Designing a nanobody against fluoroacetyl-CoA thioesterase

The surface covered here belongs to a bacterial fluoroacetyl-CoA thioesterase. It takes in a strand near the start of the chain, one face of a helix, and part of a second strand with its adjoining loop.

Target sequence: MKEVPADLQEELTIATTPEMGTTHLGPGRSFYSTPSLVGHIEALCLRMLSRFLDEGENSVGYRVEVKHLAPTPIGQRVTIRGRLVEADGRRFVFTVEAYNEGGVKIAEGLHERRVIDVSRFVERAASPR

Starting nanobody: QVQLVESGGGLVQPGGSLRLSCAASGFTISDYEISWVRQAPGEGFEWVSSINKGGRITDGDSAKGRFTTSRDDAKNTLYLQMSNLQPEDTGVYYCATTEIQGKYRLIFSWGQGTQVTVSS

This is the structural model for those sequences.
């Protein structure tokens, strides 16, 4: 595993598609869902670490603590920002924020990831109980 | 500095054709998955097609049989050849660097888009 910068930060944009939307609010009332938001936060932080991984390494999600502060209609873009705030061996904690097109903060929280050796991780997960 | 600039949009009649271009600068286009994404007025975004690092093209349902994606590595440019255009193809077309993470297509850079209008 390569050295990770202490000031690591990135953002991505989500083009919200119908499959990312809520379905329980009735026809024509689809909003960017919390499960989609959480999945995109994980994808961002996974990507942020990927550049610093060696062959045979990856990261797994350990903790997600996110508040979904405001709704976003499907068809708007969402910007998600991640910033590294703790790095301890193979443990990494990010602050995360998200904004809709109106500049409204729609999310904030934390995401923790652990860097693993993929072969060892798979072997441990496959162990009998 | 990563930059993507779309061009080639315009007004066409139903059944017409257009060729969109996406000029990339600040990076090598073949090092990334690049996608065409579109949005009709008042609707959600729709993925149109992608070309991966190895040059494999994957088309969305709206593109199959009508649209052809290609990449010219020497010109660092992505193309979308659209044929048999219909009014429902009207919208803004973007090219974007994308990455698939499970069922999610994430966008990391994209251009300002080019307008395509199909009017009868």
């Amino acid at each position: 595993m390569k050295e990770v910068p202490a000031d690591l930060q990135e953002e991505l944009t989500i083009a919200t598609t119908p499959e990312m939307g809520t379905t329980h609010l009735g026809p024509g009332r689809s909003f960017y869902s919390t499960p989609s938001l959480v999945g995109h936060i994980e994808a961002l932080c996974l990507r942020m670490l990927s550049r610093f991984l060696d062959e045979g390494e990856n990261s797994v999600g350990y903790r997600v603590e996110v508040k979904h502060l405001a709704p976003t209609p499907i068809g708007q873009r969402v910007t998600i920002r991640g910033r590294l705030v703790e790095a301890d061996g193979r443990r990494f904690v990010f602050t995360v924020e998200a904004y809709n097109e109106g500049g409204v903060k729609i999310a904030e929280g934390l995401h923790e990831r652990r860097v693993i050796d993929v072969s060892r991780f798979v072997e441990r997960a496959a162990s009998p109980r | 500095q990563v930059q993507l600039v779309e061009s080639g949009g315009g007004l066409v009649q139903p059944g017409g054709s257009l060729r969109l271009s996406c000029a990339a600068s600040g990076f090598t286009i073949s090092d990334y998955e690049i996608s065409w994404v579109r949005q009709a007025p008042g609707e959600g975004f729709e993925w149109v097609s992608s070309i991966n690092k190895g040059g494999r093209i994957t088309d969305g349902d709206s593109a199959k049989g009508r649209f052809t994606t290609s990449r010219d590595d020497a010109k660092n440019t992505l193309y979308l050849q659209m044929s048999n255009l219909q009014p429902e193809d009207t919208g803004v077309y973007y090219c974007a660097t994308t990455e698939i993470q499970g069922k999610y297509r994430l966008i990391f850079s994209w251009g300002q888009g080019t307008q395509v209008t199909v009017s009868s």

Residues are numbered sequentially along each chain, without an antibody numbering scheme. All structures and outcomes are computed, by comparing predicted interfaces, and none is measured. Each trial makes one or more swaps in the reference, meaning the best design so far. The first reference is the starting nanobody, which has no reliable predicted placement on the target.

Trial 1. Problem: Compared with the reference, does the E99I version have improved predicted binding? Solution: No, predicted binding declines. The swap replaces an acidic side chain in the binder's third hypervariable loop, CDR3, with a branched hydrophobic one. Neither version docks convincingly, so no contact explains the decline.

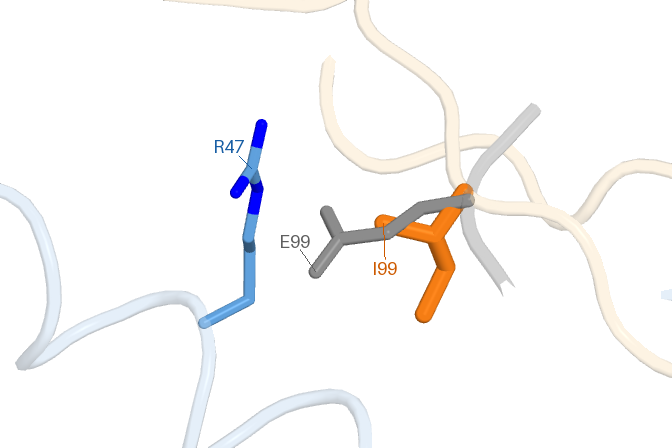
E99I near target R47, with the old side chain in gray, the new one in orange and target residues in blue. Dashes in these pictures mark polar contacts in a single prediction; some don't hold up in repeat predictions, and the text doesn't count them.

Trial 2. Problem: How does F108H look for binding? Solution: Poor; modelled binding deteriorates. Histidine keeps a ring at this CDR3 position but is smaller and more polar. The binder's placement remains uncertain, leaving the cause open.

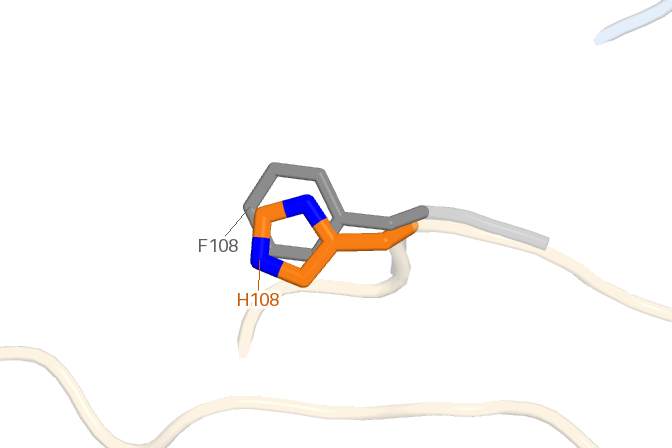
F108H, with the old binder laid onto the new pose and no target residue near enough to draw.

Trial 3. Problem: Does the E99L/F108A variant show enhanced predicted affinity over the reference? Solution: No, it is diminished. CDR3 loses both a charge and an aromatic ring, and still finds no dependable position on the target. The two effects cannot be separated.

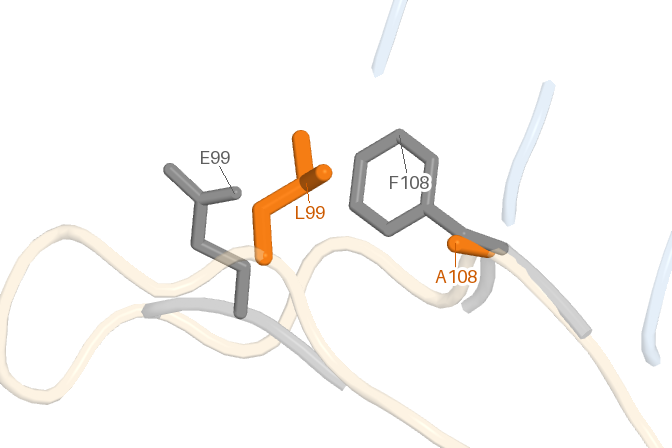
E99L/F108A, with the old binder laid onto the new pose and no target residue within drawing range.

Trial 4. Problem: Is F108Q expected to make this a weaker binder? Solution: Yes, it is predicted to be weaker. Glutamine offers a flexible, hydrogen-bonding amide in place of the ring, but the complex is too uncertain to assign partners to either.

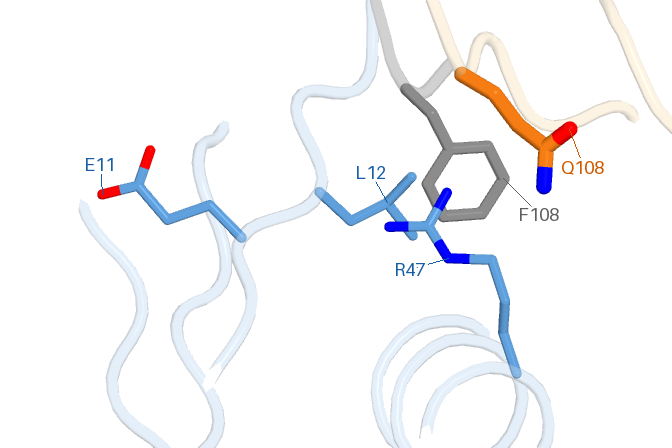
F108Q with target E11, L12 and R47.

Trial 5. Problem: Estimate whether F108E improves, impairs or maintains binding. Solution: It likely impairs binding, according to the prediction. An added carboxylate could in principle pair with a basic target residue, but no trustworthy arrangement emerges to show such a pair.

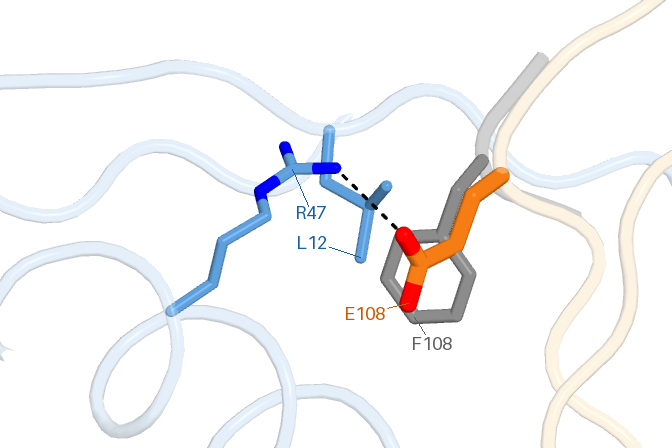
F108E with target L12 and R47, the old binder laid onto the new pose.

Trial 6. Problem: Rank F108Y against the reference: which is predicted to bind more strongly? Solution: The reference. Tyrosine adds only a hydroxyl to the ring, yet this conservative swap also falls behind. With both placements unresolved, the contacts give no reason.

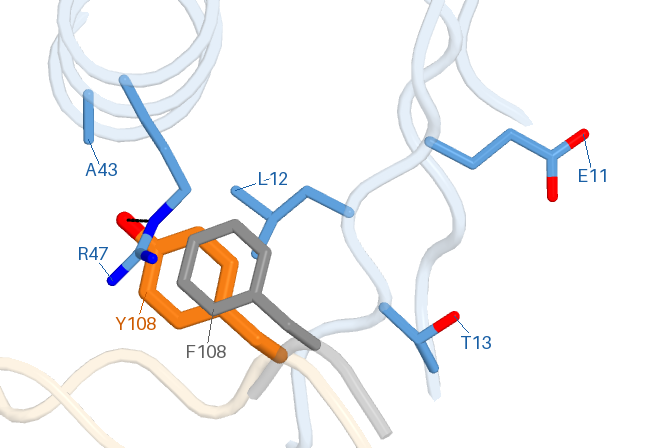
F108Y with target E11, L12, T13, A43 and R47.

Trial 7. Problem: Does the Y104L version improve on the reference's predicted binding? Solution: No, it declines. Leucine keeps this CDR3 position hydrophobic while giving up the flat ring and its hydroxyl. Neither design settles on the target, so the loss cannot be traced to a contact.

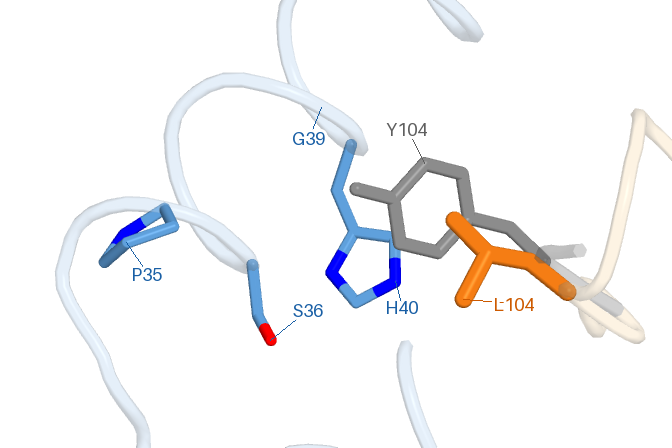
Y104L with target P35, S36, G39 and H40.

Trial 8. Problem: How does I107N look for binding? Solution: Poor; computed binding deteriorates. Asparagine is polar and less inclined than isoleucine to form an extended strand. That could matter in CDR3, but there is no credible docking to check it against.

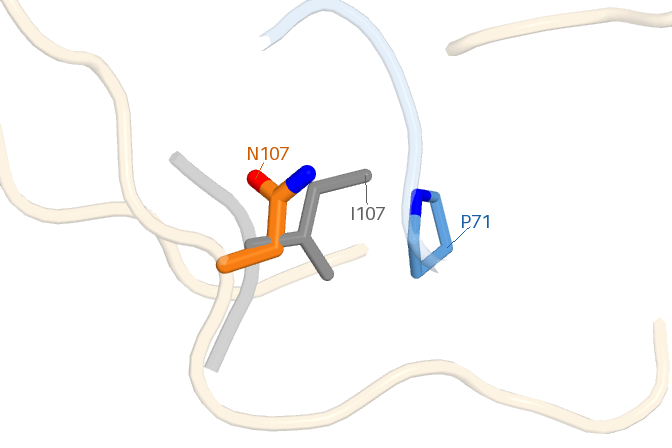
I107N with target P71, the old binder laid onto the new pose.

Trial 9. Problem: Does the E33M variant show enhanced predicted affinity over the reference? Solution: Yes, enhanced, and E33M is carried forward. The binder now has a well-defined placement, with its I107 against target T13 and its E99 and F108 against target R47. M33 itself, in CDR1, makes no consistent contact with the target. The benefit is therefore probably indirect: removing a charge or adding a flexible nonpolar chain may help CDR3 take a suitable shape.

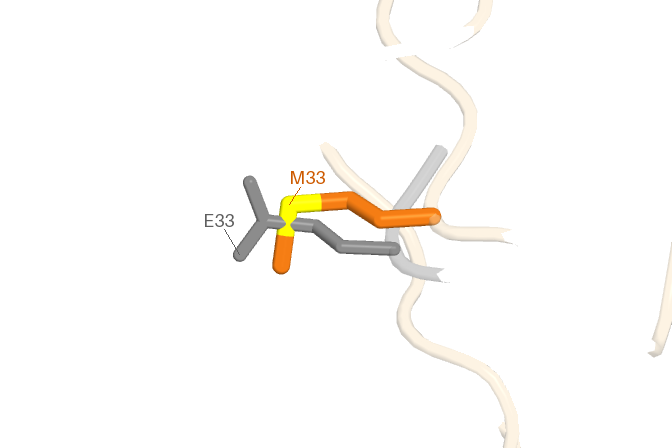
E33M, with no target residue close enough to draw.

Trial 10. Problem: Is I107T/F108L expected to make this a weaker binder? Solution: Yes, it is predicted to be far weaker. In the reference, binder I107 rests against target T13 and shares a backbone hydrogen bond with it, while binder F108 lies against target L12 and R47. With both side chains changed, the placement becomes uncertain again. Threonine can make the same backbone bond, so altered packing or loop shape is a plausible cause, though neither swap can be singled out.

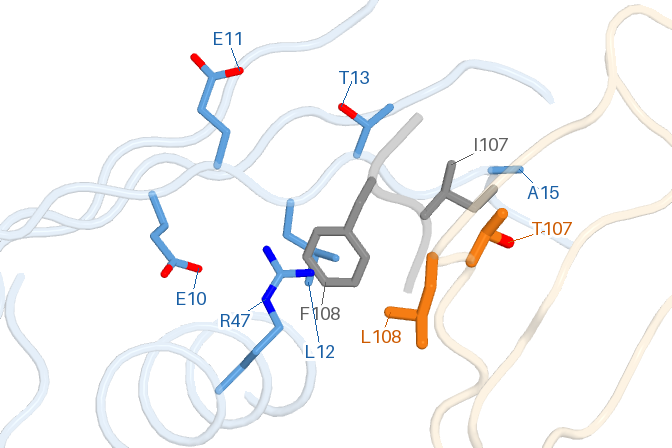
I107T/F108L with target E10, E11, L12, T13, A15 and R47.

Trial 11. Problem: Estimate whether F108H, now alongside M33, improves, impairs or maintains binding. Solution: It likely impairs binding, and by a large predicted margin. The phenylalanine touches target L12 and R47, whereas the histidine variant has no dependable placement. A polar ring may be a poor match for leucine and the hydrocarbon part of arginine.

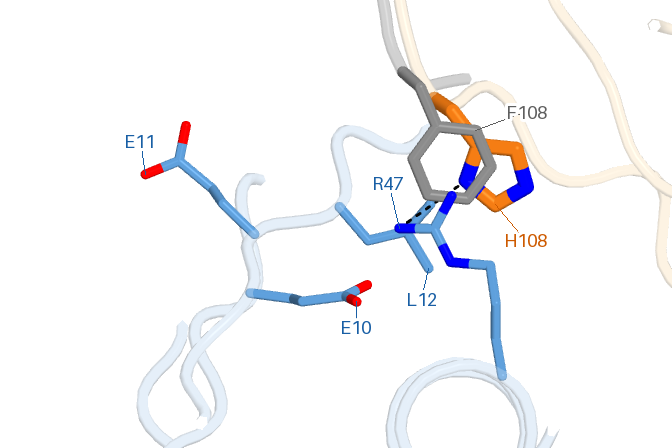
F108H with target E10, E11, L12 and R47.

Trial 12. Problem: Rank I100Y/F108Y against the reference: which is predicted to bind more strongly? Solution: The reference, by far. Binder I100 has no lasting target contact, while F108 meets target L12 and R47. With two tyrosines in CDR3, the defined docking disappears. Added bulk or polarity may disturb the loop, but the trial does not show which swap is responsible.

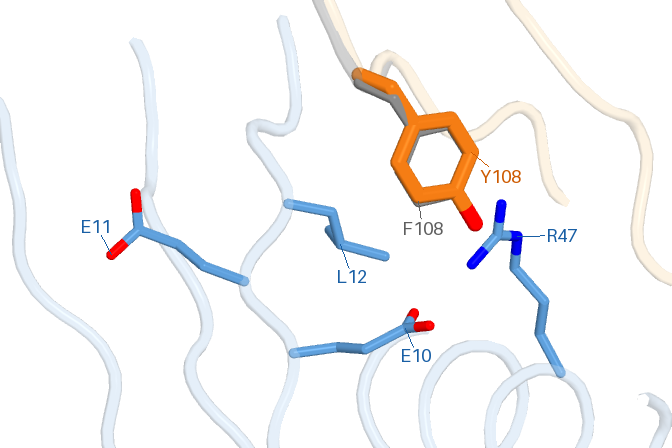
The F108Y swap with target E10, E11, L12 and R47.

Trial 13. Problem: Does E99I, now alongside M33, improve predicted binding over the reference? Solution: Yes, greatly, and it is carried forward. Binder E99 lies against target R47 and forms a salt bridge with it. Isoleucine gives up that bridge but touches both R47 and L12, while binder F108 loses its contact with R47. Covering this nonpolar patch seems to be worth more than an exposed charge pair, for which water competes. The same swap loses in trial 1, where the only difference is E33, so its value depends on the rest of the binder.

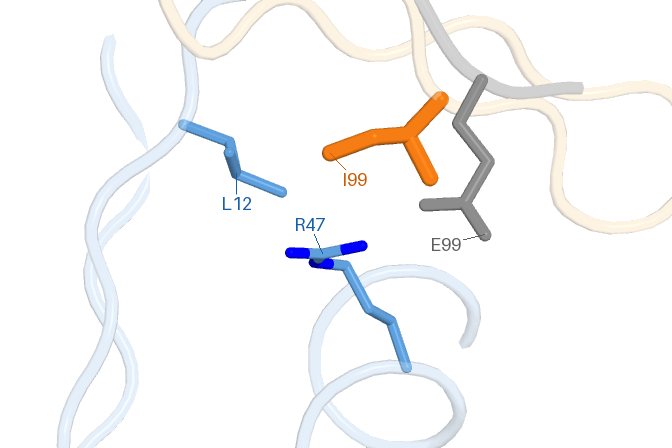
E99I with target L12 and R47.

Trial 14. Problem: How does I100R/Q101V look for binding? Solution: Promising; modelled binding improves, and both swaps join the reference. Binder Q101 touches target A43, L46 and R47 on the helix, and valine keeps the contacts with A43 and L46. Position 100 has no persistent target partner before or after. Elsewhere, binder F108 regains its contact with target R47, and binder framework residue Y94 loses a hydrogen bond to target R77. Valine plausibly suits the nonpolar helix surface, and arginine may suit exposure to water, but neither is tested alone.

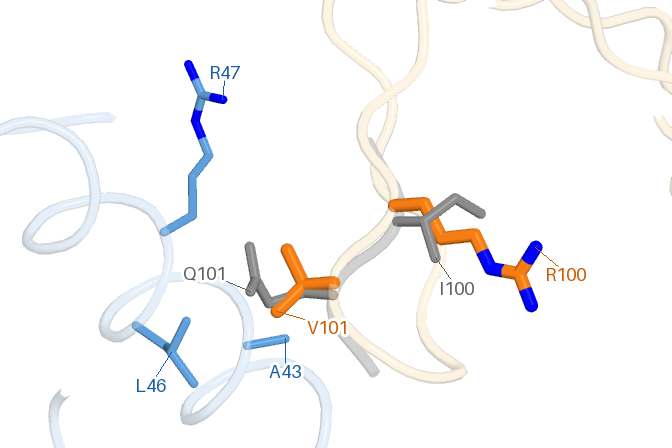
I100R/Q101V with target A43, L46 and R47.

Trial 15. Problem: Does the F108G variant show enhanced predicted affinity over the reference? Solution: Yes, enhanced, and the swap is kept. The ring's contacts with target L12 and R47 give way to a glycine that only grazes L12, so contacts alone do not explain the gain. With binder I99 now covering the same target residues, the ring may be dispensable, and glycine may let the backbone relax. The other replacements at 108 all come before I99 is in place, so this could reflect the new surroundings as much as glycine itself.

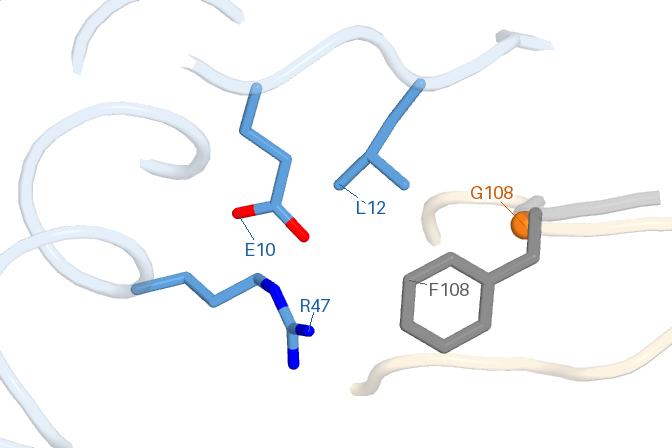
F108G with target E10, L12 and R47.

The best design overall carries E33M/E99I/I100R/Q101V/F108G. It is predicted to bind far better than the start, and its modelled interface is well defined.

Final nanobody: QVQLVESGGGLVQPGGSLRLSCAASGFTISDYMISWVRQAPGEGFEWVSSINKGGRITDGDSAKGRFTTSRDDAKNTLYLQMSNLQPEDTGVYYCATTIRVGKYRLIGSWGQGTQVTVSS

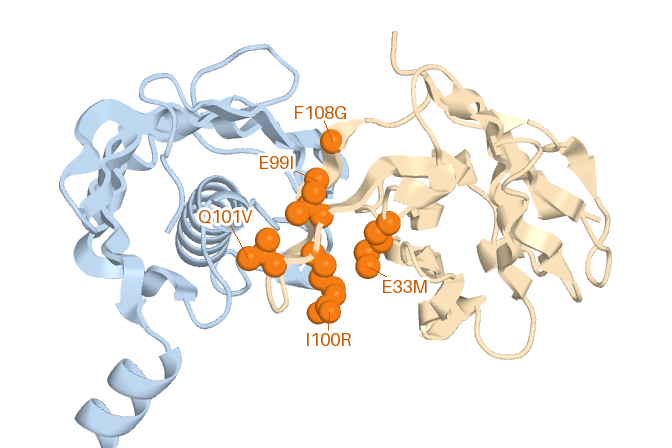
The final complex, with the target in pale blue, the binder in pale orange and side chains that differ from the start as orange spheres.

For this target, the predictions favor a largely hydrophobic CDR3 spanning the strand and helix. Binder position 99 suits a branched nonpolar side chain against target L12 and R47, and a small one at 101 fits against A43 and L46. The binder's aromatic Y104 covers target G39, H40 and A43, and its aliphatic L106 reaches L12, I14 and A43. Binder I107 holds target T13 through packing and a backbone hydrogen bond.

The framework also carries the modelled interface, though no trial varies it. Binder F45 lies against target A15, T16, G75 and R77 and pairs with the backbone of T16. Binder W110 covers target T13, A15 and R77, and the amide of binder Q39 bonds to the backbone of target G75.

Away from the main contacts, the predictions favor methionine at binder position 33 and, with I99 and V101 present, arginine at 100 and glycine at 108. They argue against glutamate at 33 and, once M33 is in place, against glutamate at 99, despite its salt bridge. They also discourage polar replacements at 107 and 108 and leucine at 104, though these are tested only in earlier designs.